Substitutions in a minibinder against a bacterial transcriptional regulator

The starting design is a 69-residue minibinder modelled with its second and third helices against a two-component transcriptional regulator from Acetobacteraceae, or possibly one domain of it. All structures and effects on binding here are computed, the effects being judged from how a predicted interface scores, and none is measured.

Target: MRILLVEDEFLIRLTLAEALTDAGYDVLEAESGDQALGVLEQDPSIRVLLTDIQLPGQLNGLALASKARATRPALPVIYMTGRPDTMADTTQGNLDAFIAKPYLPSQVAATVRRLTEE

Starting design: SIAEEVISFGRDAYRNGYKISKEEREGLIEILRENTYEIAEEYLELKENMSDDDKPGFLFVIILYQAAQ

Backbone model:
Amino acid sequence: MRILLVEDEFLIRLTLAEALTDAGYDVLEAESGDQALGVLEQDPSIRVLLTDIQLPGQLNGLALASKARATRPALPVIYMTGRPDTMADTTQGNLDAFIAKPYLPSQVAATVRRLTEE
Amino acid sequence: SIAEEVISFGRDAYRNGYKISKEEREGLIEILRENTYEIAEEYLELKENMSDDDKPGFLFVIILYQAAQ
């Protein structure tokens, strides 16, 4: 299963990608919303978007997810946020999840399983 | 190397119940911010040889760094 991980901090992105790879996922990485959108456009096999809400460049994680869902309306999105309680009102129930910072990589992997199970 | 020093710091913190001073925490975060690329590249070379104590120690370091962002 292929996941796109969007995180601007290189060391954080690398260690999360490693944990997800160890959990058996095929992980693609992007460091910005703009880069992530390009990756999504080139790879229709991506099954989950995993993104930090605060990203450099023109697209934050919310805007990124909105653009991705224009062509993939059922794409599950996991948001990593410092303010998860204020984001709950903007979600689509079974398609969205929020993970509070700081997070454990195991917590992220469990959330991916939940959103991709039937 | 800087990555080995960070891994060793994390291991020592893990072995001591994650008890670190404010000064140690702030110093570690600054080292990570200033050397993020080098630490990440060296980590890729070191990760396959990390001990069972190194792994939770390094995870603790990454969690501290996440919290500082």

The binder's second helix lies along the target helix bearing Phe10, Leu11, Leu14 and Glu18. Its third covers the target's Glu9, Leu11, Ile12 and Thr15 and reaches the stretch from Pro102 to Pro105. Each trial alters the working design, the best so far, and is compared with it.

1. What does Q66M do? The binder's Gln66 rests on the target's Ile12, Pro102 and Tyr103 and hydrogen-bonds to the Tyr103 backbone. The variant scores below the working design, and its placement becomes uncertain. Methionine has similar reach but no amide, so the lost hydrogen bond is a likely cause.

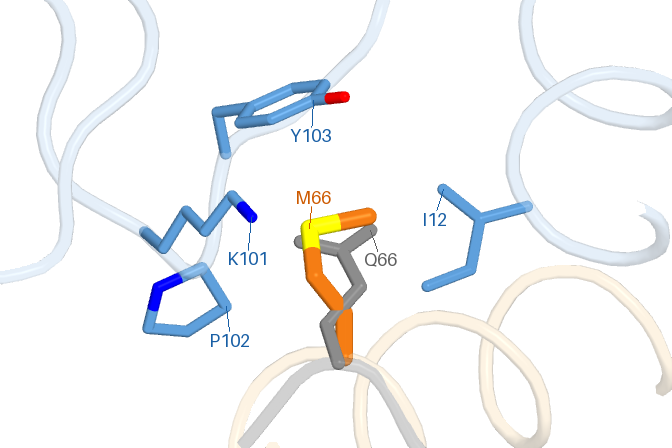
Q66M near Ile12, Lys101, Pro102 and Tyr103, with the old side chain gray, the new one orange and target residues blue. The close-ups each come from a single predicted structure, whose polar contacts are dashed; the text follows the consensus of the predictions, so the two can differ.

2. How does K47M fare? The binder's Lys47 lies against the target's Glu18 and forms a salt bridge with it. This trial scores far below the working design and yields no reliable binding mode. Methionine keeps a long, flexible chain but drops the charge, which suggests that the charge is what counts.

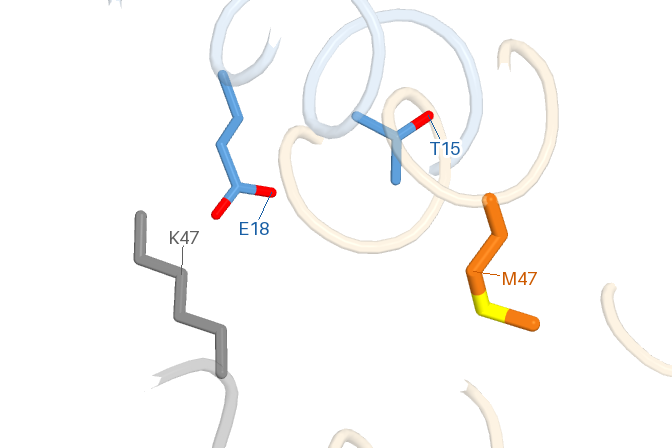
K47M beside the target's Thr15 and Glu18, with the variant overlaid on the earlier pose.

3. What comes of L44M, where the binder's leucine touches the target's Leu14? It scores about level with the working design and is not kept. Methionine meets the same leucine, so either nonpolar side chain seems adequate here.

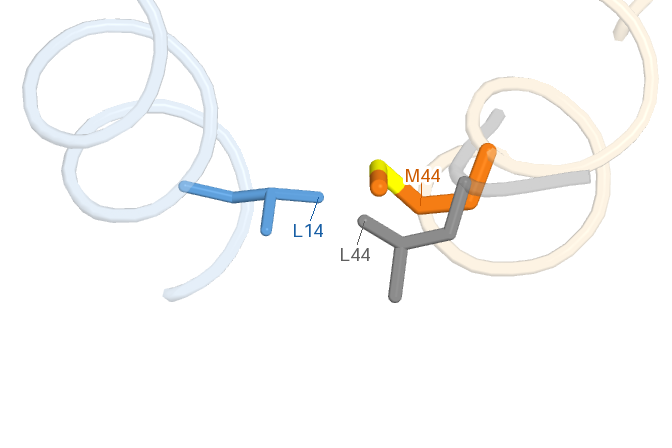
L44M beside the target's Leu14.

4. What is the effect of Y43K? The binder's Tyr43 leans on the target's Glu18 and hydrogen-bonds to it. The substitution scores below the working design. Lysine makes a salt bridge to Glu18, but that apparently cannot replace the ring's packing and hydrogen bond, perhaps because Lys47 already supplies a countercharge.

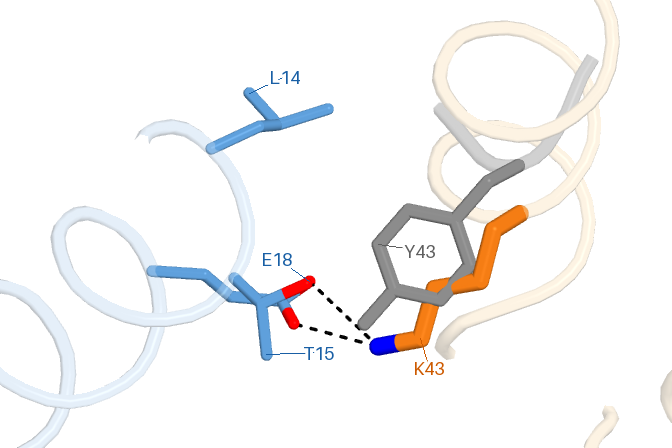
Y43K with the target's Leu14, Thr15 and Glu18.

5. And K47Y, at the lysine paired with the target's Glu18? It scores far below the working design, with no dependable pose. Tyrosine can donate a hydrogen bond, but like methionine it is neutral, again pointing to a need for positive charge.

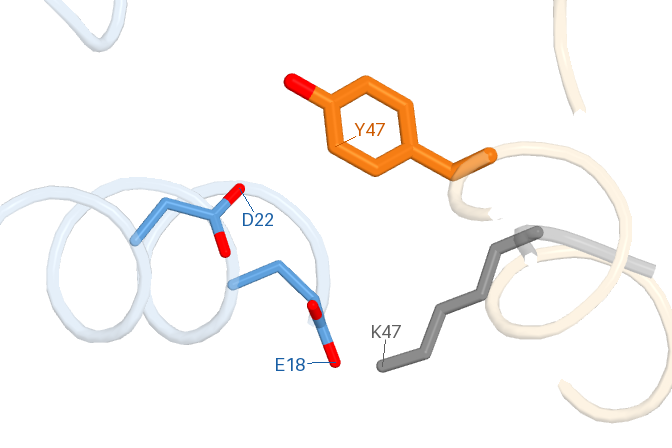
K47Y near the target's Glu18 and Asp22.

6. What happens with I62M? The binder's Ile62 sits on the target's Leu11 and Thr15. The variant scores about the same as the working design, which stays unchanged. Met62 touches Leu11 and Ile12, and the binder's Ile63 and Tyr65 pick up contacts, while its Tyr43 lets go of Glu18. The gains and losses may simply cancel.

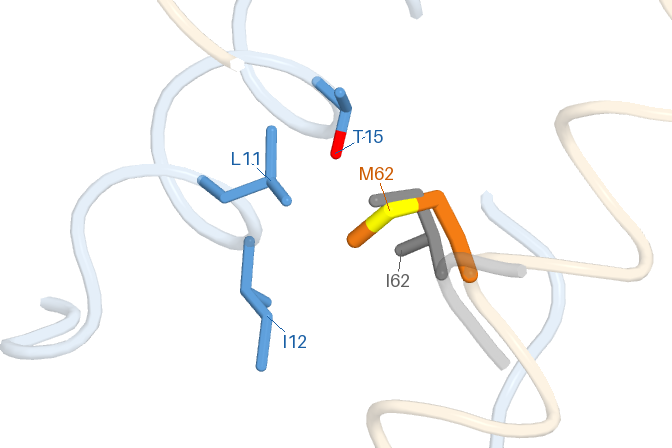
I62M among the target's Leu11, Ile12 and Thr15.

7. How does Q66R turn out, at the glutamine bonded to the target's Tyr103 backbone? It scores far below the working design, and the binder cannot be placed with confidence. Arginine offers hydrogen-bond donors but is longer and charged, so the site probably depends on glutamine's particular size and neutral amide.

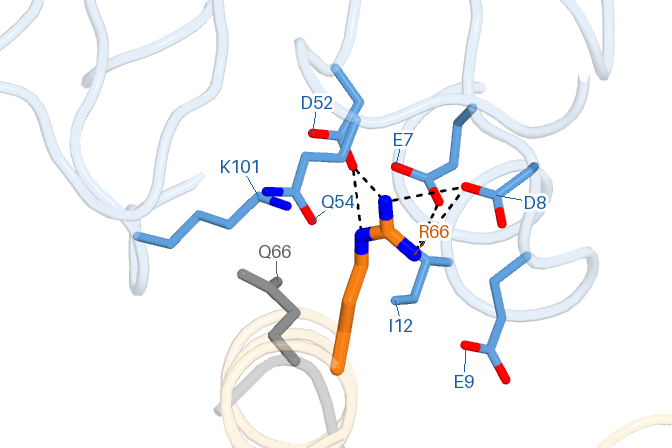
Q66R with the target's Glu7, Asp8, Glu9, Ile12, Asp52, Gln54 and Lys101.

8. What about K47H, again at the salt bridge to the target's Glu18? This too scores far below the working design and leaves the pose in doubt. Histidine is shorter than lysine and mostly uncharged at neutral pH, so it is unlikely to sustain the pairing.

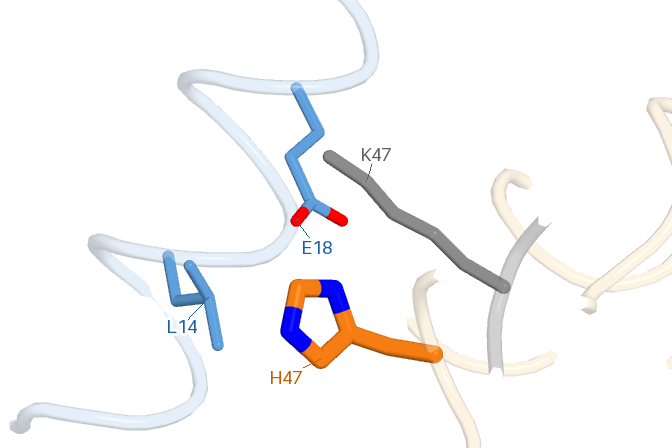
K47H near the target's Leu14 and Glu18.

9. What follows from A40G? The binder's Ala40 presses its methyl group against the target's Phe10. The variant scores above the working design and replaces it. Gly40 only grazes Phe10, Leu11 and Leu14, and two other contacts go, binder Ile62 with Leu11 and binder Gln69 with Glu9. The contacts do not explain the gain, though removing the methyl may let the helices settle together more easily.

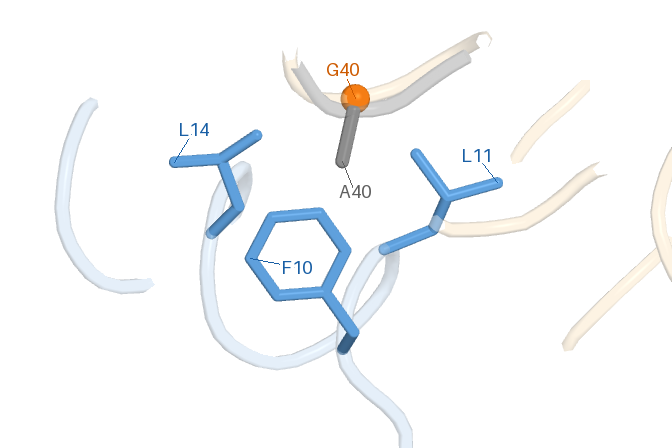
A40G facing the target's Phe10, Leu11 and Leu14.

10. How does Y65L compare? The binder's Tyr65 hydrogen-bonds to the target's Glu9 and rests on Ile12. The substitution scores above the working design and is carried forward with Gly40. Leu65 nestles against Glu9, Leu11 and Ile12. The binder's Leu32 and Ile62 now reach Leu11 and its Gln69 hydrogen-bonds to Lys101, while Ile63 leaves Leu104 and Ala67 leaves Pro102. A compact aliphatic side chain seems to suit this largely greasy patch, even at the cost of a hydrogen bond.

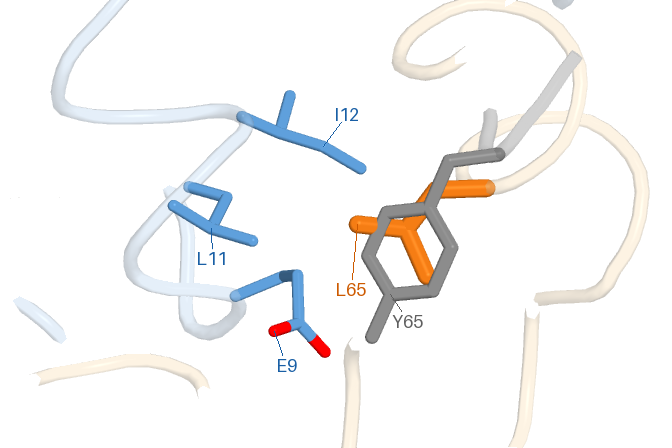
Y65L against the target's Glu9, Leu11 and Ile12.

11. What does T36G/K47Y/Q66M do? The binder's Thr36 touches the target's Leu11, Lys47 pairs with Glu18, and Gln66 bonds to the Tyr103 backbone. The combination scores far below the working design and has no trustworthy pose. K47Y and Q66M each lowered the score alone, so the result says little about T36G.

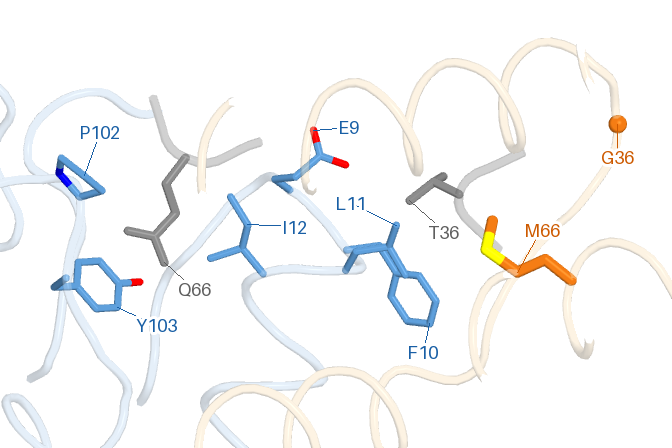
Q66M and T36G near the target's Glu9 to Ile12, Pro102 and Tyr103, with the variant overlaid on the earlier pose.

12. What is the result of L32Y, where the binder's leucine contacts the target's Leu11? It scores far below the working design, and no convincing arrangement emerges. The larger ring may crowd the packing around Leu11 or disturb the binder's own fold.

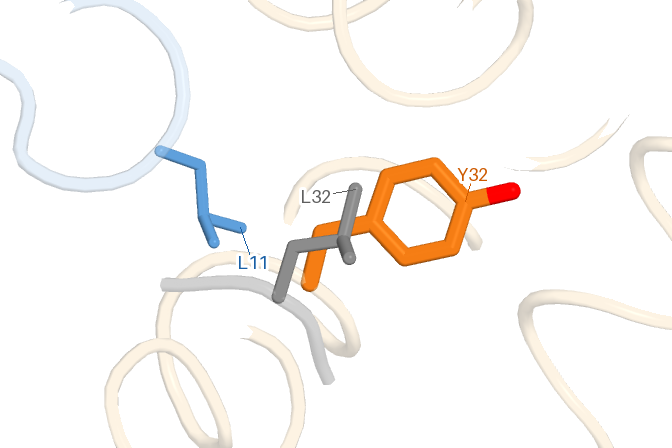
L32Y beside the target's Leu11.

13. How does L44M/F58N/Q66L fare? The binder's Leu44 meets the target's Leu14, Phe58 meets Thr15, and Gln66 holds the Tyr103 backbone. Together they score far below the working design, with the placement unresolved. L44M was neutral earlier, so suspicion falls on losing the Phe58 ring, the Gln66 amide or both.

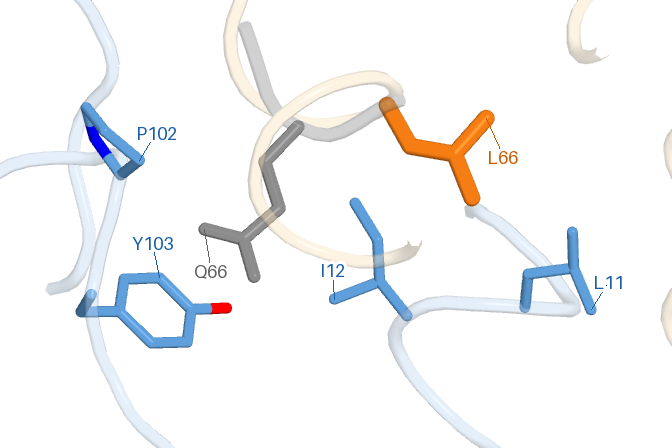
Q66L with the target's Leu11, Ile12, Pro102 and Tyr103.

14. What comes of K47R/L59F/I63R? The binder's Lys47 pairs with the target's Glu18, Leu59 touches Pro105, and Ile63 touches Pro102. The variant scores below the working design. Arg47 preserves the salt bridge and Arg63 lies on Pro102 and Leu104, but Phe59 finds no lasting partner. The lost Pro105 contact or a charge on this nonpolar stretch could be responsible, though the three effects cannot be separated.

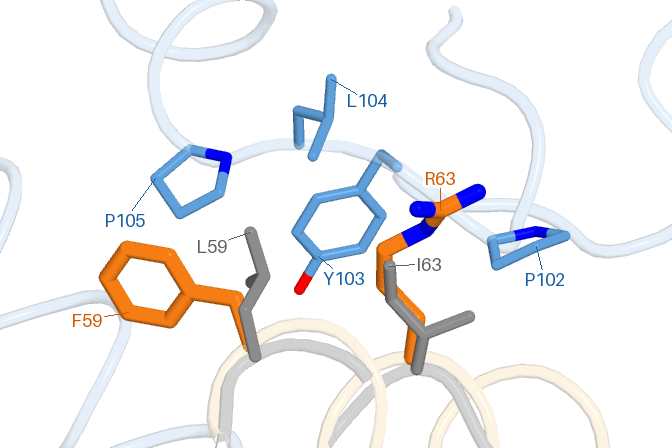
I63R and L59F along the target's Pro102, Tyr103, Leu104 and Pro105.

15. What happens with G40D? The binder's Gly40 just brushes the target's Phe10, Leu11 and Leu14. This trial scores far below the working design. Asp40 contacts Phe10, while the binder's Tyr37 loses Phe10, Leu32 loses Leu11, and Tyr43 gains Leu14 but gives up its hydrogen bond to Glu18. Added bulk and charge against a hydrophobic surface probably shift the helix, consistent with glycine outscoring alanine.

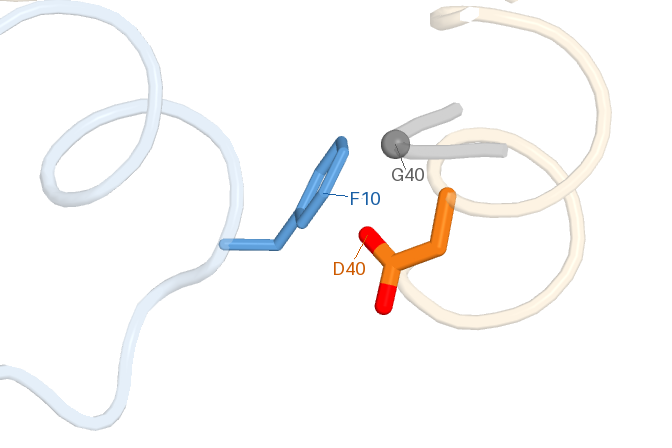
G40D beside the target's Phe10, with the old binder overlaid on the new pose.

16. How does E30K/P56I/L59Q turn out? The binder's Glu30 and Pro56 have no persistent contact with the target, and Leu59 touches its Pro105. The set scores above the working design, and all three are adopted. Gln59 spans Leu104 and Pro105, while Lys30 and Ile56 stay out of contact. The wider packing may help, but so might a steadier third helix without proline or a more positive charge opposite an acidic target, and none can be singled out.

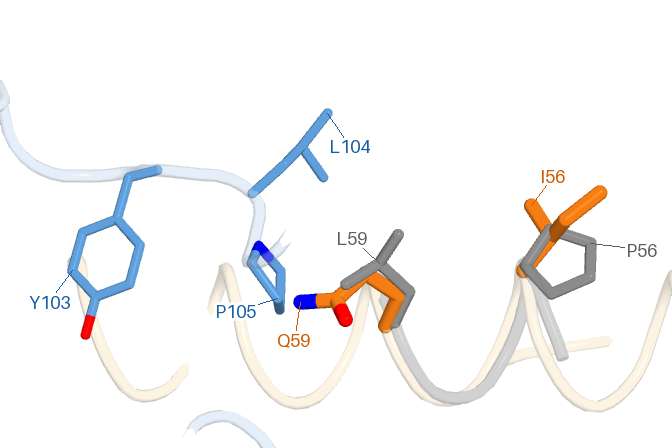
L59Q and P56I near the target's Tyr103, Leu104 and Pro105.

17. What is the effect of L44A/Q59N/L65F? The binder's Leu44 covers the target's Leu14, Gln59 covers Leu104 and Pro105, and Leu65 covers Glu9, Leu11 and Ile12. The variant scores far below the working design. Ala44 and Asn59 fall out of contact, while Phe65 keeps the same partners. The binder's Thr36 gains Glu9 and Leu11, but Leu32 loses Leu11, Ile62 loses Ile12, and Gln69 loses a hydrogen bond to Glu7. The shortened side chains probably leave gaps, and the ring at 65 may add to the cost.

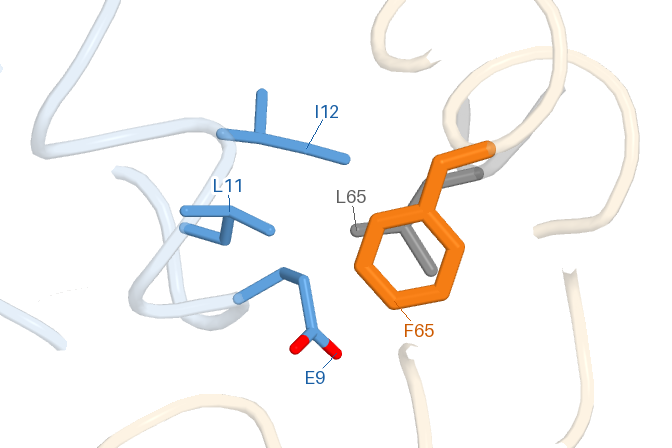
L65F against the target's Glu9, Leu11 and Ile12.

The best design overall comes from trial 16 and carries E30K/A40G/P56I/L59Q/Y65L. It scores far above the starting design, and its interface is predicted with confidence.

Final design: SIAEEVISFGRDAYRNGYKISKEEREGLIKILRENTYEIGEEYLELKENMSDDDKIGFQFVIILLQAAQ

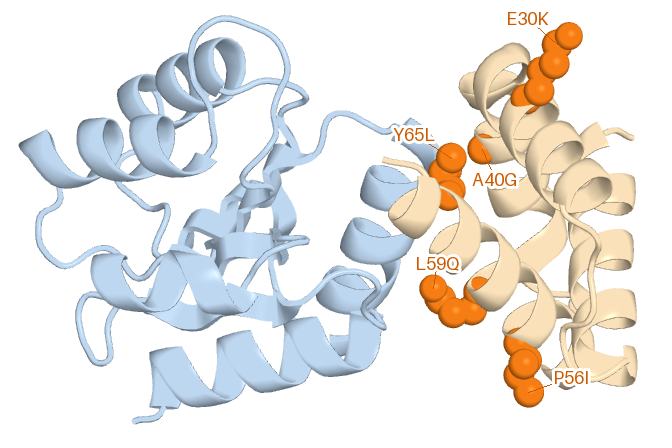
The final complex, with the target pale blue, the binder pale orange and the side chains that differ from the start shown as orange spheres.

What does this target want from a binder? The predictions favor two polar anchors. One is at the target's Glu18, held by the binder's Tyr43 and a positive side chain at 47. Lysine serves there, and arginine keeps the salt bridge but appears only in a lower-scoring combination. The other is the binder's Gln66, whose amide bonds to the target's Tyr103 backbone.

Between these, the predictions favor close nonpolar packing. The binder's Leu32, Ile39, Ile62 and Leu65 surround the target's Leu11, Tyr37 meets Phe10, and Leu44 covers Leu14, with methionine tolerated at 44 or 62. Position 40 does best with no side chain. The binder's Ile63 and Gln59 cover the target's Pro102, Leu104 and Pro105, although glutamine's advantage is seen only alongside two other substitutions. At the rim, the binder's Arg33 pairs with Glu9 and its Gln69 bonds to Glu7 and Lys101, neither position having been varied.

The predictions argue against neutral residues at binder position 47, replacing Gln66, lysine at 43, aspartate at 40 and tyrosine at 32 or 65. Less certainly, they also discourage shortening the side chains at 44 and 59.